The binder covers a mostly helical surface of a DUF4259 domain-containing protein from Corynebacterium, where a patch of alanines and leucines is bordered by tryptophans and by charged, largely acidic side chains. All structures and binding outcomes described here are computed rather than measured.

Target sequence: MVAWLARRSGNAVELSRAFVELGLEELGGNYTDTELPQGDAFLIAAALAAVAAQAKKNKGTVNLAEWGERGEVALGRDVPRLTQLATAMKYFALAPEDHRVSQRWDEDTLTALADEAESLRGELD

Starting binder sequence: MSKKERAQAKLAEIKRLMDAVLEKDPGAEPYDYDVLALFLSRKAEKGNEEALDIIIKNLKGRL

Modelled complex:
Amino acid sequence: MVAWLARRSGNAVELSRAFVELGLEELGGNYTDTELPQGDAFLIAAALAAVAAQAKKNKGTVNLAEWGERGEVALGRDVPRLTQLATAMKYFALAPEDHRVSQRWDEDTLTALADEAESLRGELD
Amino acid sequence: MSKKERAQAKLAEIKRLMDAVLEKDPGAEPYDYDVLALFLSRKAEKGNEEALDIIIKNLKGRL
């Protein structure tokens, strides 16, 4: 996902196109139980949620240096996709055990991640 | 050292541990660890050492 953004440095990025190209659009907001070619669907959605939260704080731009890449992208506002991301964060915060990614991490780690997902949900609202 | 500075140092250790886990586990997906590092960067910026200590323990157990 970060590499996808880095290739678009200096340009505007549409969340709708990111959703299609990353495989999220066809899932219709249900990211709990799907492995996509680039990783777990929830984790991809979580990365986009974090990007969107940074853009909201930075007047619509994302600085890729904080993500281990070079450059900056402009992220357009997309209320339906932002709502889908916030909803995905809410569902993970409420029930991380229902997600495929829960098979990867222990309970304490999942609690820490769920807490951060709730923080992201709040920042996107 | 401030709380935030200690948390940033722990994030740096976590990134080193992630590299070691990725090297040991040839089936691991780098994008999944990029997302985890992202979430932990947000916690480190807030000075949340407790969450970072939990992840350090988990990663050390994977080596």

The 63-residue minibinder lays helix 2 across this surface, with further contacts from helix 3. Each variant is made from the best design so far and compared with it, and its swaps carry forward only if predicted binding improves. Swapped residues always belong to the binder.

Y33→F removes the hydroxyl from a helix 2 tyrosine that has no stable contact with the target. The prediction is that binding is flat. F33 finds no lasting partner either, suggesting that the hydroxyl matters little here.

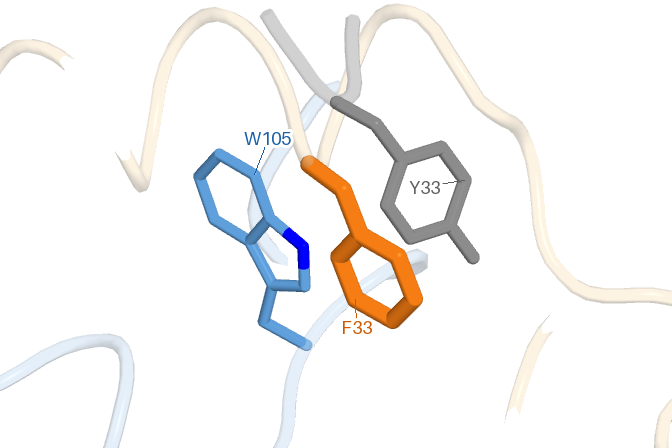
Y33→F near target W105, with the old side chain gray, the new one orange and target residues blue. Throughout, dashed lines are the polar contacts of just the one model drawn; some don't hold up in repeat predictions, and the text doesn't count them.

A20→Q lengthens a helix 1 residue that lies away from the target. Binding is expected to stay level with the best design so far. Q20 also remains outside the interface, which probably explains the result.

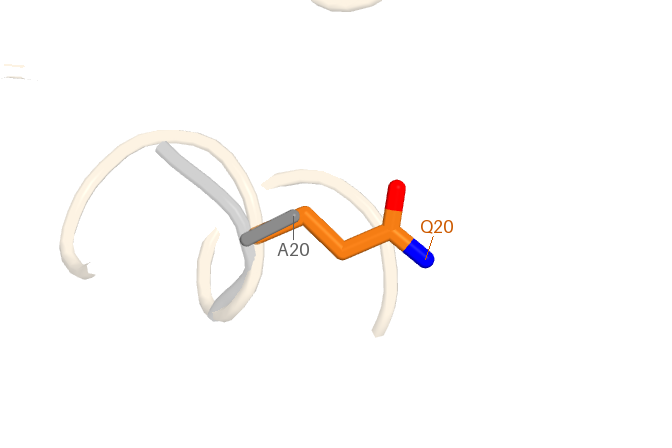
A20→Q, with no target residue close enough to be drawn.

K43→M replaces a helix 2 lysine that rests on target A112 and E116, hydrogen bonding to the backbone of the first and forming a salt bridge with the second. In this model, the swap appears to leave the binder better at binding, and it is kept. M43 gives up both polar bonds but touches target L113 as well as A112 and E116. A flexible nonpolar chain may suit this spot because it covers hydrophobic surface without the cost of partly burying a charge.

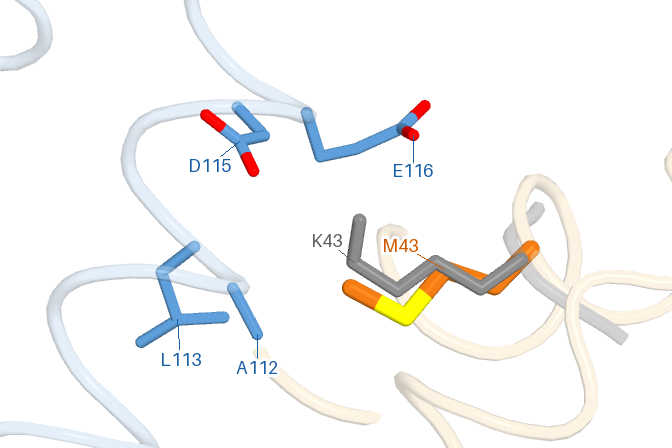
K43→M among target A112, L113, D115 and E116.

I55→N puts an amide in place of a helix 3 isoleucine that only grazes target T109. With it installed, the design is predicted to be a far inferior binder. N55 grazes the same threonine, so the contacts do not explain the loss. The isoleucine may instead support the binder's own fold.

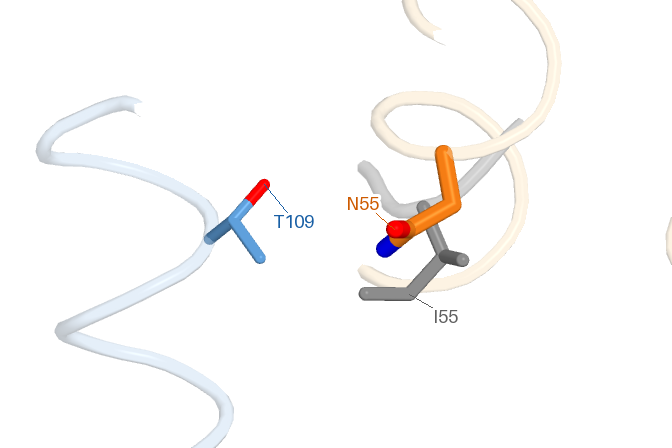
I55→N beside target T109.

F39→A and S41→Y come together in helix 2, where F39 lies against target A46, L113, E116 and L120, and S41 brushes target E66 and W67. The computed call is that binding is down. Y41 makes fuller contact with E66 and W67, but A39 scarcely reaches L113 and E116. Lost central packing plausibly outweighs the gain at the edge, although neither swap is tested alone.

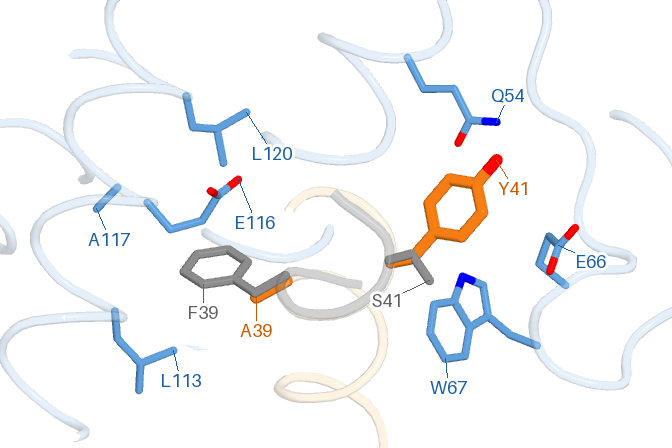
F39→A and S41→Y with target residues including E66, W67, L113, E116 and L120.

E29→Y changes a loop glutamate that sits near the like charge of target E35. Binding is expected to hold level. Y29 removes that pairing and leans on target R104, but neither change seems to count for much.

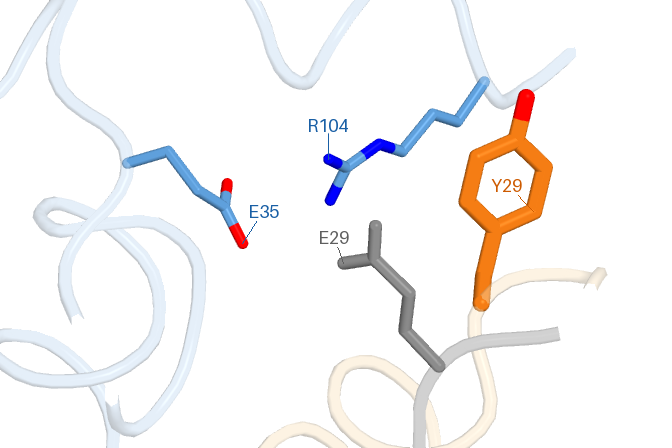
E29→Y near target E35 and R104.

D32→P replaces a helix 2 aspartate that touches target L43 and forms a salt bridge with target R104. The modelled binder appears no better or worse. P32 sits against target R104 and W105, and this packing may offset the lost bridge. Proline is also often tolerated near the start of a helix.

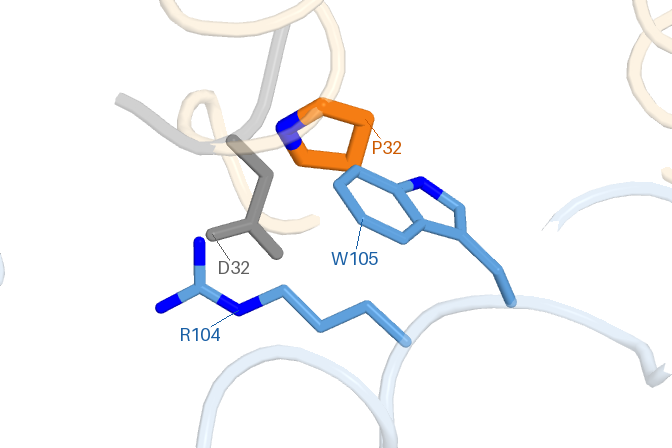
D32→P by target R104 and W105, with the old binder laid onto the new pose.

Y31→T shrinks a helix 2 residue that rests on target Q38. The result is predicted to be an equivalent binder. T31 makes only a glancing contact with target L43, so the ring's contact with Q38 seems dispensable.

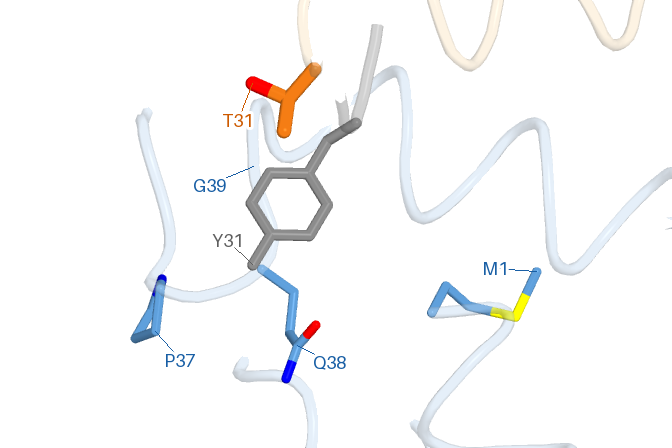
Y31→T near target M1, P37, Q38 and G39.

E29→V places a small nonpolar residue at the loop position neighboring target E35. The call is flat predicted binding. V29 has no persistent target contact, again suggesting that the nearby like charges cost little.

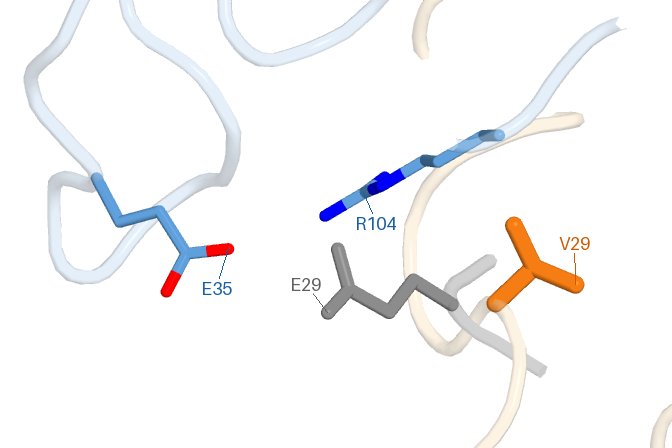
E29→V near target E35 and R104.

K15→R alters a helix 1 lysine with no regular target partner, while E29→K reverses the charge beside target E35. With both considered, binding is expected to stay level. R15 skims target E66, W67 and G68, and K29 forms a salt bridge with E35, while binder N58 loses its hydrogen bond to target D106. These changes may cancel, or an exposed loop salt bridge may simply be worth little.

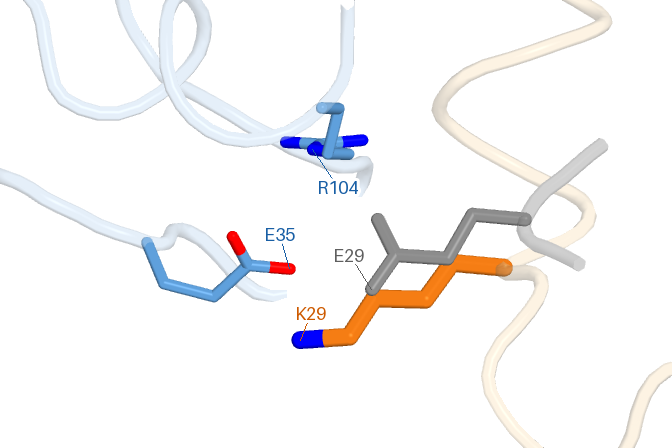
E29→K near target E35 and R104.

D32→E adds a methylene to the aspartate that contacts target L43 and pairs with target R104. In this model the binder appears better at binding, and the swap joins M43 in the best design so far. E32 keeps the salt bridge, lies along target R104 and W105, and hydrogen bonds to W105. Binder D25 also pairs with R104. The extra reach probably lets glutamate combine charge pairing with tryptophan contact, where aspartate and proline each offer only one.

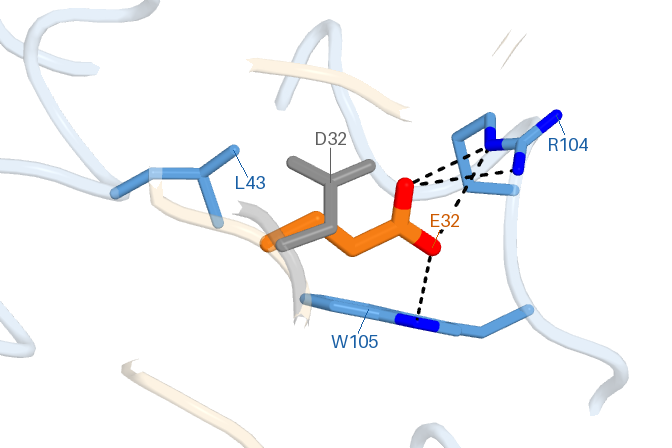
D32→E among target L43, R104 and W105.

F39→I trims the ring that now contacts target A46, L113, E116, A117 and L120, and N58→Q extends a helix 3 residue hydrogen bonded to target D106. With both installed, the binder is predicted to prove equivalent. I39 retains only A46 and E116, whereas Q58 touches target W105 and D106 and hydrogen bonds to target T109 and the D106 backbone. Glutamine may compensate for lost packing, or isoleucine may be large enough by itself.

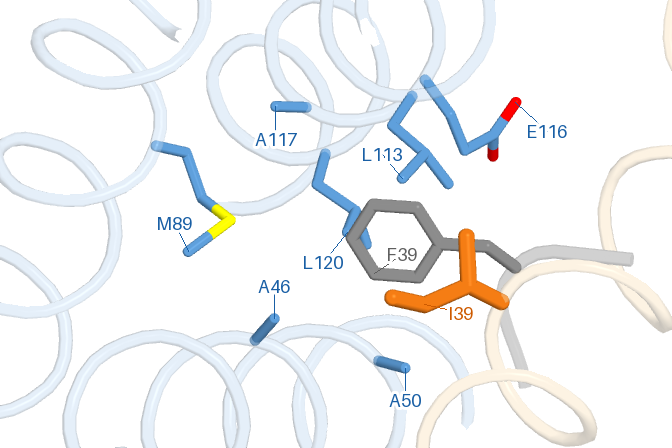
F39→I with target residues including A46, L113, E116 and L120.

D34→E lengthens a helix 2 aspartate that hydrogen bonds to the backbone of target M1. Here the prediction is that binding is down. E34 keeps that bond and adds packing and a backbone hydrogen bond with target V2. Elsewhere, however, binder D25 loses its bridge to target R104, and binder E29 leaves target L43. Accommodating the longer chain may shift the binder unfavorably, since the local contacts alone do not account for the decline.

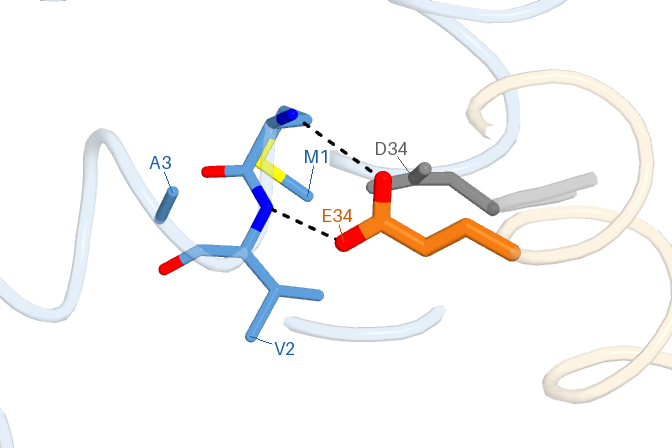
D34→E beside target M1, V2 and A3.

V35→N and F39→I change two central helix 2 residues. V35 touches target L43, A46 and A47, and F39 spans target A46, L113, E116, A117 and L120. Binding is expected to increase over the best design so far, and both swaps are kept. N35 hydrogen bonds to the backbones of target M1 and Q38 while fitting against L43, I44 and A47. I39 contacts A46 and E116, and binder Y33 now meets target W105. An amide that satisfies loop backbone groups while preserving packing is a plausible source of the gain, but no variant isolates either swap.

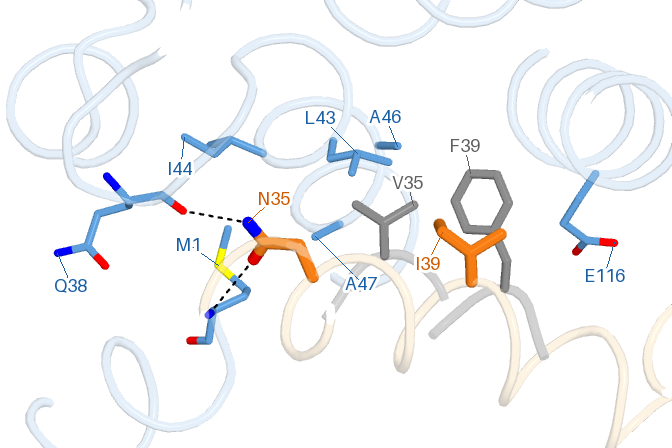
V35→N and F39→I with target M1, Q38, L43, I44, A46, A47 and E116.

L38→I moves the branch point of a helix 2 side chain nestled among target M1, V2, A47 and W67. In this model, binding appears neither better nor worse. I38 reaches the same residues, so the site seems to accept either hydrophobic shape.

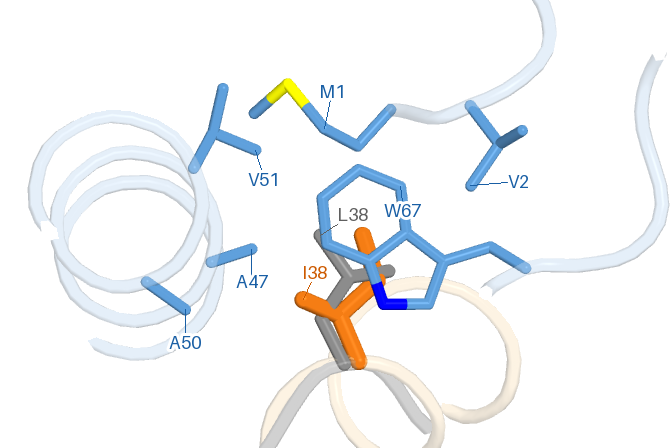
L38→I among target M1, V2, A47, A50, V51 and W67.

Y31→E puts an acid in place of the tyrosine lying on target Q38. The variant is predicted to be a superior binder and is carried forward. E31 still touches Q38, and binder E32 gains packing against target R104. The direct contact explains little, and removing the ring is unlikely to suffice, given the level result with threonine. Glutamate may stabilize the start of helix 2, where negative charge is generally favorable.

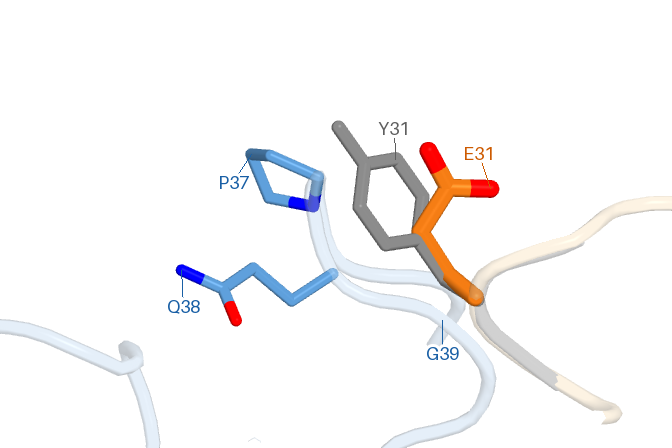
Y31→E beside target P37, Q38 and G39.

R42→K replaces a helix 2 arginine that forms salt bridges with target E116 and E123, hydrogen bonds to S119, and lies over A50 and L120, close to the positive K57. Binding is expected to remain level, so arginine stays. K42 keeps the A50, L120 and E123 contacts, loses those with E116 and S119, avoids K57 and hydrogen bonds to target Q54. Binder S41 and E45 add hydrogen bonds to target W67 and Q54, respectively, so the gains and losses probably balance.

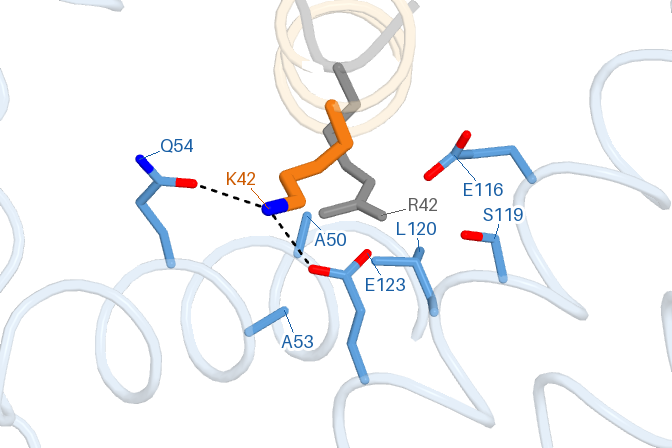
R42→K with target residues including A50, Q54, E116, S119, L120 and E123.

The best design overall carries Y31→E, D32→E, V35→N, F39→I and K43→M. It is predicted to bind far better than the start, and its interface is modelled with confidence.

Final binder sequence: MSKKERAQAKLAEIKRLMDAVLEKDPGAEPEEYDNLALILSRMAEKGNEEALDIIIKNLKGRL

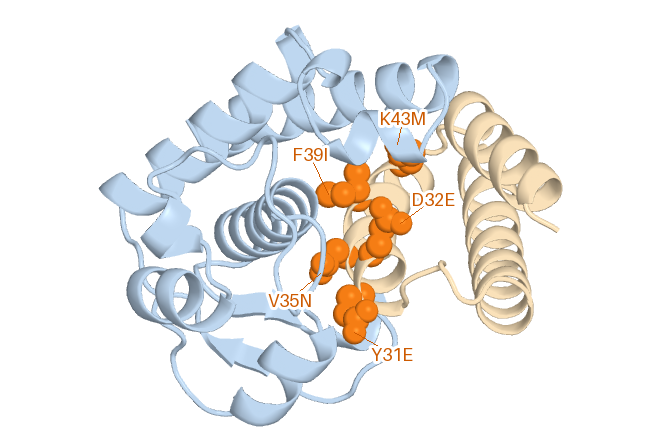
The final complex, with the target pale blue, the binder pale orange and side chains that differ from the start as orange spheres.

The predictions favor a binder whose helix 2 presents medium-sized nonpolar side chains at 36, 38, 39 and 43 to the target surface around A46, A47, W67 and L113, with methionine preferred to lysine at 43. Alongside isoleucine at 39, they favor asparagine at 35, within reach of the target's Q38 backbone. Glutamate suits both 31 and 32, the latter pairing with target R104, while basic residues at 42 and 46 face the acidic patch of target E116 and E123. Helix 3 covers the target's R104 to T109 stretch through positions 54, 55, 58, 59 and 62.

Binder positions 20 and 29 are indifferent to the swaps tried. The changes to avoid, by these predictions, are lengthening D34 to glutamate, combining alanine at 39 with tyrosine at 41 and, above all, replacing I55 with asparagine, however slight that isoleucine's contact with the target appears.